# Substitutions in a minibinder designed against an Lrp/AsnC family transcriptional regulator

The target is an Lrp/AsnC family transcriptional regulator.

Target sequence: MLDSKDKKIMEILQQDASITIRALADRIELTQTPCRERMITLTQNNYMRGPVMLLNKNKLNLHITTFVMIKMCDHYHERNEKLIAEITRMPEVIEFHRTTGICDYVMQVVASDMQHYADIYAHMVKHAGEHCSITTSLSLLELKSTTHLPLSNIG

Starting binder sequence: MSKELVKKFFRQLRKKLSAKDAAKLAMQLAQHMEALKAVQNGNDKLSPKQQKRMDKQLALIEEFGEEDVEVDEDDDGDFDDLFKSMLDSN

The two are predicted to dock like this:
């Protein structure tokens, strides 16, 4: 069961995982040994994983971000499974969801330029079949993007 | 909406897509490009980083439409019909 110090550890680490054990322990008012033990337990219980570095897509030549919606016109199960598998393999697809509502799938795609996106789009159309509707929305302005989860308001 | 701009994107996309899919994506790209220009030209609220990112996006979309493509008369006819259809359904 999570306590306030566990939540504080996770809050700090999701913002800066390079913090030393000493600095982290000081910030949560523990000595290093109990702080380390809490971190191990949180990781073992799958509350957190990592660390990983967050990359700057604009500096890495990934200037195009699109949000893509797919509405399938038929319910052929085998085609849908093949489509999911093919899209899941594409490294340019960084989020992919089957949804309720006006479409069947929503994804976020990153690309270096429009020729790259056109190739991604063509690949999706090839596997989605001739009776699907694909709608592309180019990200005009990124107003918020974060990996941080809200922990202070849970419990 | 510039018909000529949509046609430029359509010709590029026809290399990889059916006429129907190419026309749909071409229309969406033209709409996005016009939205980018409108925000950049009339908006003092953009930060320098936001402006630089939008300039880069616009340049990349414009470059896509400017690549040389062999003109196919059948594609031009298909485009004219599809463009008219998309305007009527809107």
């Amino acid at each position: 069961m999570l306590d306030s110090k566990d939540k504080k550890i996770m809050e700090i680490l999701q913002q800066d995982a390079s913090i030393t054990i000493r600095a982290l322990a000081d910030r949560i008012e523990l000595t290093q040994t109990p702080c380390r033990e809490r971190m191990i337990t949180l990781t073992q219980n799958n509350y957190m994983r990592g660390p990983v570095m967050l990359l700057n897509k604009n500096k890495l030549n990934l200037h195009i971000t699109t949000f893509v919606m797919i509405k399938m016109c038929d319910h052929y199960h085998e085609r849908n499974e093949k489509l999911i598998a093919e899209i899941t393999r594409m490294p340019e697809v960084i989020e992919f969801h089957r949804t309720t509502g006006i479409c069947d799938y929503v994804m976020q795609v990153v690309a270096s330029d429009m020729q790259h996106y056109a190739d991604i789009y063509a690949h999706m159309v090839k596997h989605a079949g001739e009776h699907c509707s694909i709608t592309t929305s180019l990200s005009l302005l990124e107003l918020k993007s974060t990996t941080h989860l809200p922990l202070s308001n849970i419990g | 909406m510039s018909k000529e701009l949509v046609k430029k994107f359509f010709r590029q996309l026809r290399k990889k897509l059916s006429a129907k899919d190419a026309a749909k994506l071409a229309m969406q790209l033209a709409q996005h490009m016009e939205a980018l220009k409108a925000v950049q030209n009339g908006n003092d609220k953009l930060s320098p980083k936001q402006q630089k990112r939008m300039d880069k996006q616009l340049a990349l979309i414009e470059e896509f439409g400017e690549e040389d493509v062999e003109v196919d008369e059948d594609d031009d006819g298909d485009f004219d019909d599809l463009f008219k259809s998309m305007l009527d359904s809107n």

All structures and effects on binding described here are computed estimates, presumably reasonable but never measured.

## 1. L13T, K24D and F64W

In the L13T, K24D, F64W variant, predicted binding is far weaker than in the starting design, which remains the current lead. Binder Lys24 hydrogen-bonds to target Ser133 and the Ile134 backbone. Aspartate, short and unable to donate such bonds, loses them, a plausible source of the decline. Binder Thr13 gives up only a marginal contact, while Trp64 stays against target Met114 and Gln115 and adds a hydrogen bond to the latter.

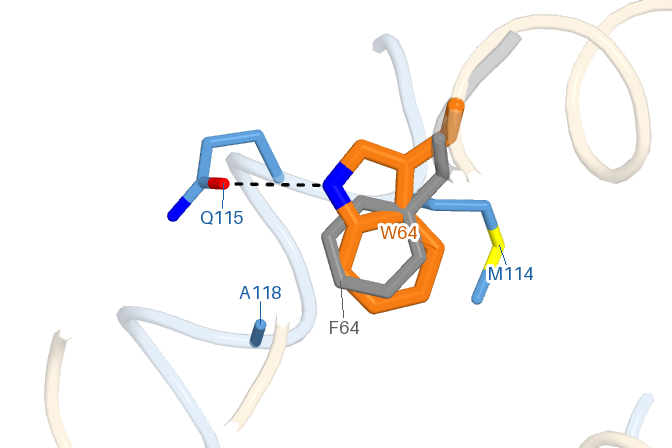
F64W beside target Met114, Gln115 and Ala118, with the old side chain gray, the new one orange and target residues blue. These views use one predicted model apiece and draw its polar contacts as dashes; the description keeps to bonds found in a majority of the models.

## 2. M33Y, K56R and G65A

With M33Y, K56R and G65A, modelled binding stays about level, and the substitutions are not kept. Binder Arg56 rests against target His63 as the lysine does, and positions 33 and 65 make no steady target contact before or after. A new hydrogen bond from binder Glu67 to target Gln115 brings no evident gain.

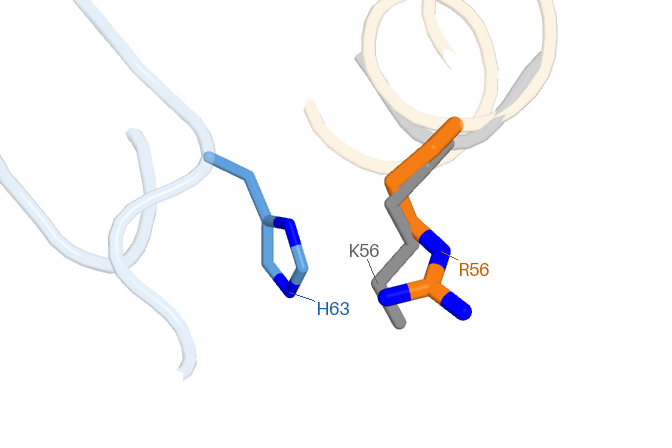
K56R beside target His63.

## 3. D21S, L29I and R53N

The D21S, L29I, R53N variant is predicted to engage the target more strongly and becomes the current lead. Binder position 21 trades contact with target Val125 for a hydrogen bond to target Glu130, which binder Ser18 now also reaches. Removing a negative charge near this glutamate may help, although the round isolates no substitution. Binder Ile29 preserves the contact with target Met114, and binder Asn53 hydrogen-bonds to target Asn58, which the arginine simply lies against.

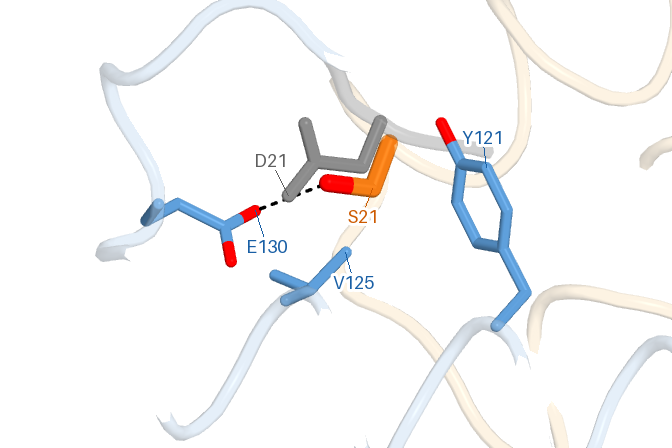
D21S with target Tyr121, Val125 and Glu130.

## 4. K16V, S21H, A23V and Q28E

In the K16V, S21H, A23V, Q28E variant, the computed association is stronger than in the current lead, and all four substitutions are carried forward. Binder Val16 gives up a salt bridge to target Asp119 and sits on the small nonpolar patch of Ala118 and Ala122. Binder His21 nestles against target Tyr121, Val125 and Cys132 while hydrogen-bonding to Tyr121 and the Glu130 backbone, so a polar ring seems to suit this mixed site.

Binder Glu28 keeps the backbone bond to target Thr136 and also touches Thr135, to which binder Lys24 gains a hydrogen bond. Binder Val23 has no steady target contact.

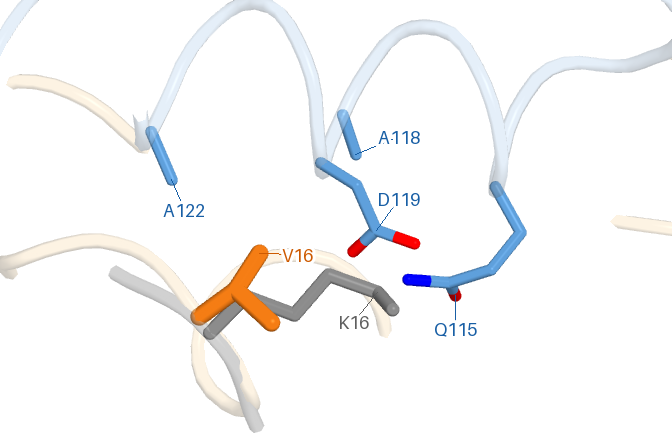
K16V with target Gln115, Ala118, Asp119 and Ala122.

## 5. L46F, M54Y and I61Y

With L46F, M54Y and I61Y, predicted binding goes down, and the current lead stands. Binder Leu46 and Met54 both touch target Leu141, whereas their aromatic replacements do not. Binder Tyr61 extends its contact from target Met114 to Ile64 and Leu138, but binder Asn53 and Gln57 lose their hydrogen bonds. The added bulk may unsettle the third helix.

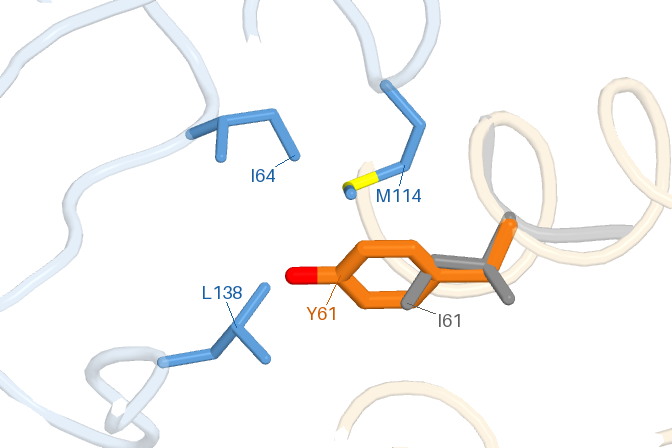
I61Y with target Ile64, Met114 and Leu138.

## 6. H32A, K56R and D88E

The H32A, K56R, D88E variant is expected to engage the target about as strongly as the current lead, which is retained. Binder Ala32 still touches target Leu138 but lacks the histidine's backbone bond there and its contact with Leu140. Binder Asn53 also loses its bond to target Asn58, so these interactions appear dispensable. Binder Arg56 stays on target His63, and position 88 remains out of contact.

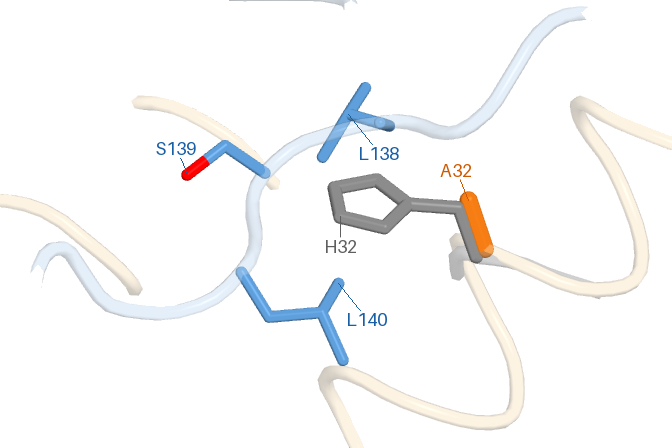
H32A with target Leu138, Ser139 and Leu140.

## 7. V16Y, H21F and H32L

In the V16Y, H21F, H32L variant, modelled binding is far weaker, and the current lead is kept. Binder Phe21 occupies the histidine's site but cannot reproduce its hydrogen bonds. Binder Tyr16 leaves the target's alanine patch for Gln115, and binder Leu32 keeps only nonpolar contact with target Leu138. The pose shifts, and binder Lys24 loses its bonds to target Ser133 and Ile134. New bonds from binder Lys20 to the target backbone apparently do not compensate.

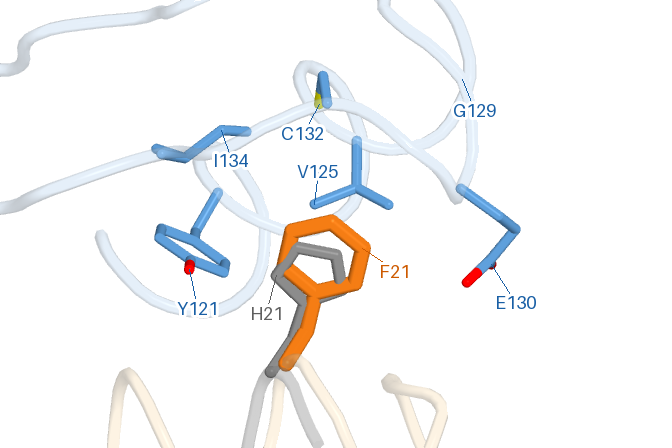
H21F with target Tyr121, Val125, Glu130, Cys132 and Ile134.

## 8. V16L, L36I and V39I

With V16L, L36I and V39I, predicted binding falls steeply, and none is kept. Binder Ile36 and Ile39 both meet target Leu140, but binder Leu16 touches target Ala118 without Ala122. The binder repositions, bringing its Phe79 into the interface, while its His21 loses the bond to target Tyr121 and its Leu25 leaves target Tyr117 and Thr136. Even conservative changes in shape seem able to displace the binder.

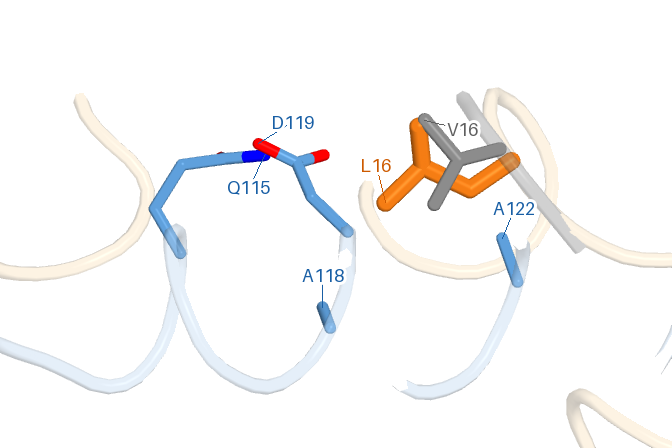
V16L with target Gln115, Ala118, Asp119 and Ala122.

## 9. H21D, H32E, Q57K and G65A

The H21D, H32E, Q57K, G65A variant is computed to engage the target far less strongly than the current lead and is set aside. Binder Asp21 merely grazes target Val125, and binder Ser18 loses its bond to target Glu130, consistent with the charge repulsion suggested in round 3. Binder Glu32 retains only contact with target Leu138. Binder Lys57 keeps the backbone bond to target Ser139 and also reaches that of Leu140, while binder Ala65 stays out of contact.

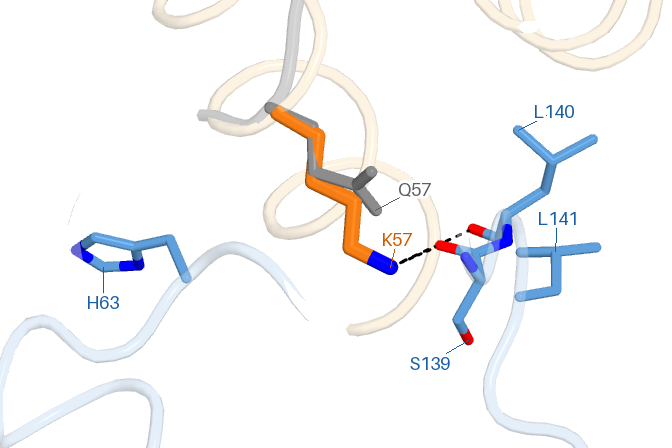
Q57K with target His63, Ser139, Leu140 and Leu141.

## 10. L25V, E28N, Q50N and L60T

In the L25V, E28N, Q50N, L60T variant, the predicted association is much weaker, and the current lead holds. Every substitution shortens a side chain. Binder Val25 reaches target Tyr121 but no longer Tyr117 or Thr136, and binder Asn28 keeps its backbone bond without lying against target Thr135 and Thr136. Binder Thr60 moves from target His63 and Ile64 to Asp113 and the Met114 backbone, while binder Asn50 stays on target Leu141. Looser packing and hydrogen bonds lost by binder Lys24 probably both contribute.

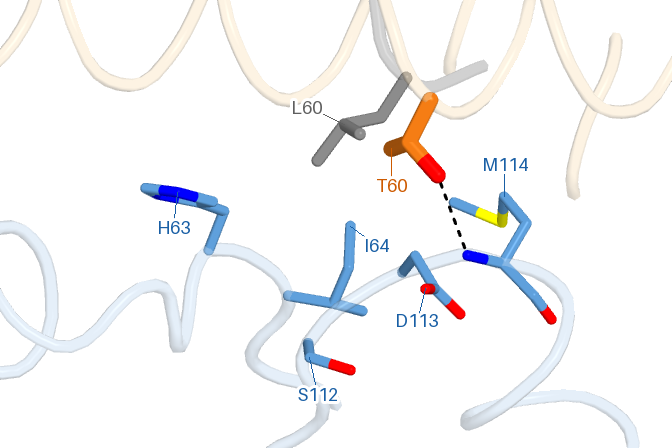
L60T with target His63, Ile64, Asp113 and Met114.

## 11. E28Y, Q50K and F64Q

With E28Y, Q50K and F64Q, modelled binding drops sharply, leaving the current lead in place. Binder Tyr28 bonds to the backbone of target Ile134 instead of Thr136. It may crowd its neighbours, since binder Lys24 and Leu25 lose target Thr135 and Thr136, respectively. Binder Lys50 leaves target Leu141. Binder Gln64 adds hydrogen bonds to target Met114 and Gln115, but these do not rescue the combination.

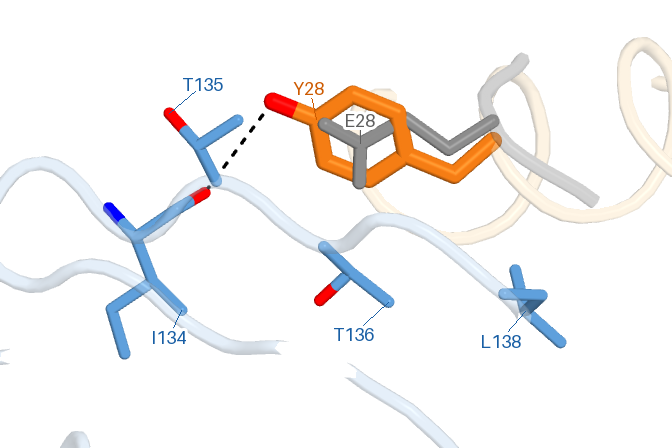
E28Y with target Ile134, Thr135, Thr136 and Leu138.

## 12. V16L, L25Y, L36Y and Q50I

The V16L, L25Y, L36Y, Q50I variant is predicted to hold the target far less strongly than the current lead and is dropped. Binder Tyr25 retains target Tyr117 and Thr136 but loses Tyr121, as does binder His21, suggesting that the larger ring disturbs their shared site. Binder Leu16 again misses target Ala122. Binder Tyr36 and Ile50 preserve the contacts with target Leu140 and Leu141, respectively.

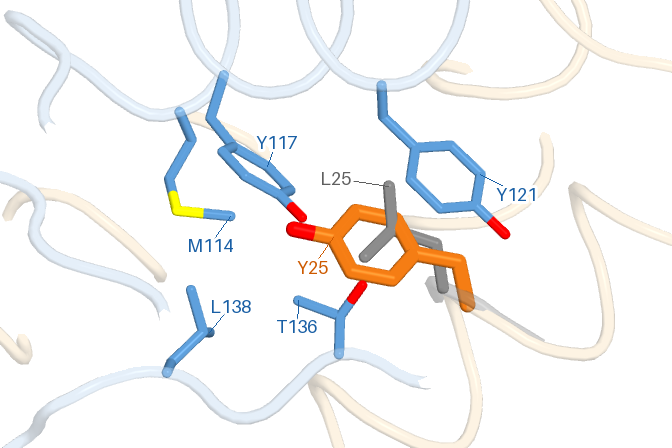
L25Y with target Tyr117, Tyr121 and Thr136.

## 13. L17F, V39T and Q57E

In the L17F, V39T, Q57E variant, expected binding is far weaker, and the current lead is retained. The complex cannot be modelled reliably, so no new contacts explain the result. In the current lead, binder Leu17 lies against target Tyr121 and Ala122, binder Val39 brushes target Leu140, and binder Gln57 bonds to the target Ser139 backbone.

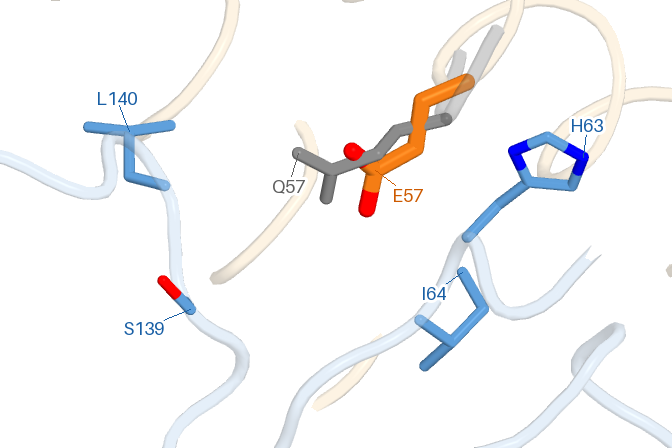
Q57E laid onto the earlier design's pose, with target His63, Ile64, Ser139 and Leu140.

## 14. E28Q, I29R and Q57L

With E28Q, I29R and Q57L, predicted binding declines greatly, and the variant is discarded. Its placement on the target is too uncertain to assign contacts. E28Q restores the starting residue, so suspicion falls more on the others: I29R puts a charge where isoleucine meets target Met114, and Q57L removes a hydrogen-bonding amide.

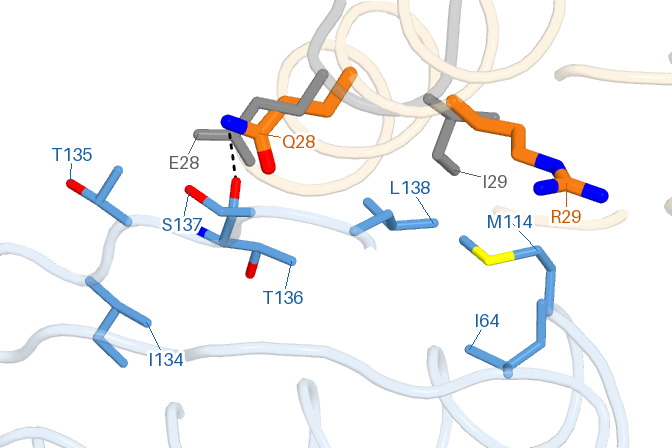
E28Q and I29R with target Met114, Thr135, Thr136 and Leu138.

## 15. L17N, H32S, L36M and L60Q

The L17N, H32S, L36M, L60Q variant is modelled as engaging the target less strongly than the current lead and is not adopted. Binder Asn17 still meets target Tyr121 and Ala122, but binder Val16 loses target Ala118. Binder Ser32 touches only target Leu138, which binder Met36 now also reaches, and binder Gln60 exchanges target Ile64 for Asp113. Replacing leucines with amides plausibly reduces hydrophobic burial even where contact persists.

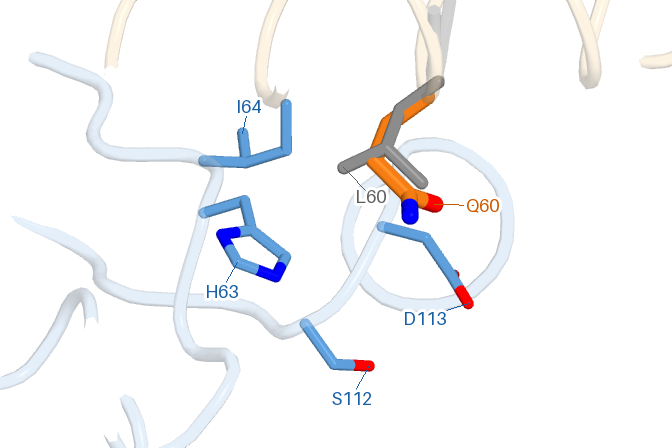
L60Q with target His63, Ile64, Ser112 and Asp113.

## 16. L13I, L17F and A35V

In the L13I, L17F, A35V variant, computed binding is far weaker, and the current lead stands. No dependable binding geometry emerges, so the cause is uncertain. L13I alters a marginal contact with target Ala118, and A35V adds bulk beside target Leu140. L17F is shared with round 13, which hints that phenylalanine fits poorly there, although it is never tested alone.

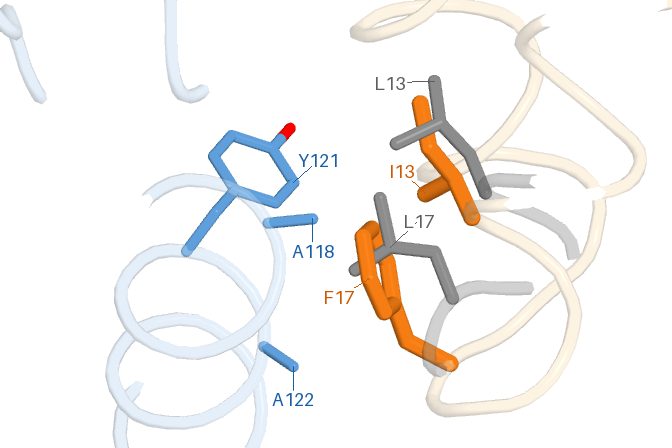
L17F and L13I with target Ala118, Tyr121 and Ala122.

## The resulting design and what the predictions favor

The design with the best predicted binding comes from round 4 and differs from the start by K16V, D21H, A23V, Q28E, L29I and R53N.

Its sequence is: MSKELVKKFFRQLRKVLSAKHAVKLAMEIAQHMEALKAVQNGNDKLSPKQQKNMDKQLALIEEFGEEDVEVDEDDDGDFDDLFKSMLDSN

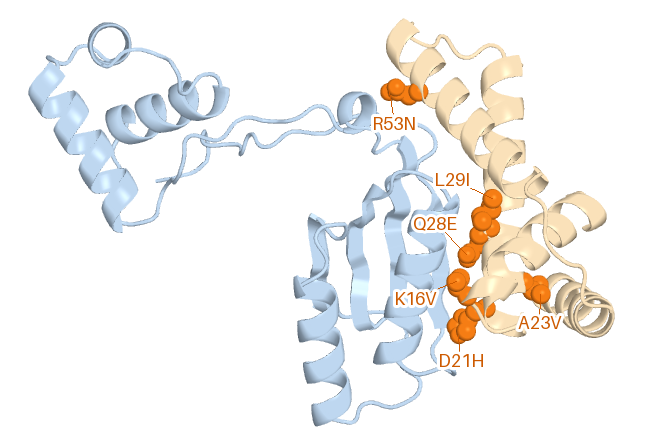
The whole final complex, with the target pale blue, the binder pale orange and side chains that differ from the start as orange spheres.

Because substitutions always come in groups, preferences at single positions are inferences. Against the target helix spanning Tyr117 to Val125, the predictions favor modest aliphatic side chains, namely binder Val16, Leu17 and Leu25, together with His21, which offers both a ring and hydrogen bonds. Along the target strand from Ser133 to Thr136, they favor a long donor, lysine, at binder position 24 and glutamate or glutamine at 28.

Elsewhere, the favored design covers target Met114 with nonpolar binder Ile29, Ile61 and Phe64, and target Leu140 with binder Ala35 and Leu36. Binder Leu46, Gln50 and Met54 meet target Leu141, binder Leu60 lies on target His63 and Ile64, and binder Gln57 bonds to the target Ser139 backbone. Binder position 32 tolerates alanine, and 56 tolerates arginine.

The predictions disfavor combinations that place acidic residues at binder positions 21 or 24, replace Val16 with leucine or tyrosine, put aromatic rings at 17, 25, 46 or 54, or make the nonpolar contacts at 25, 29 and 60 shorter or more polar. In these models, extra hydrogen bonds elsewhere do not make up for disturbing the fit around target Tyr121 and the neighbouring strand.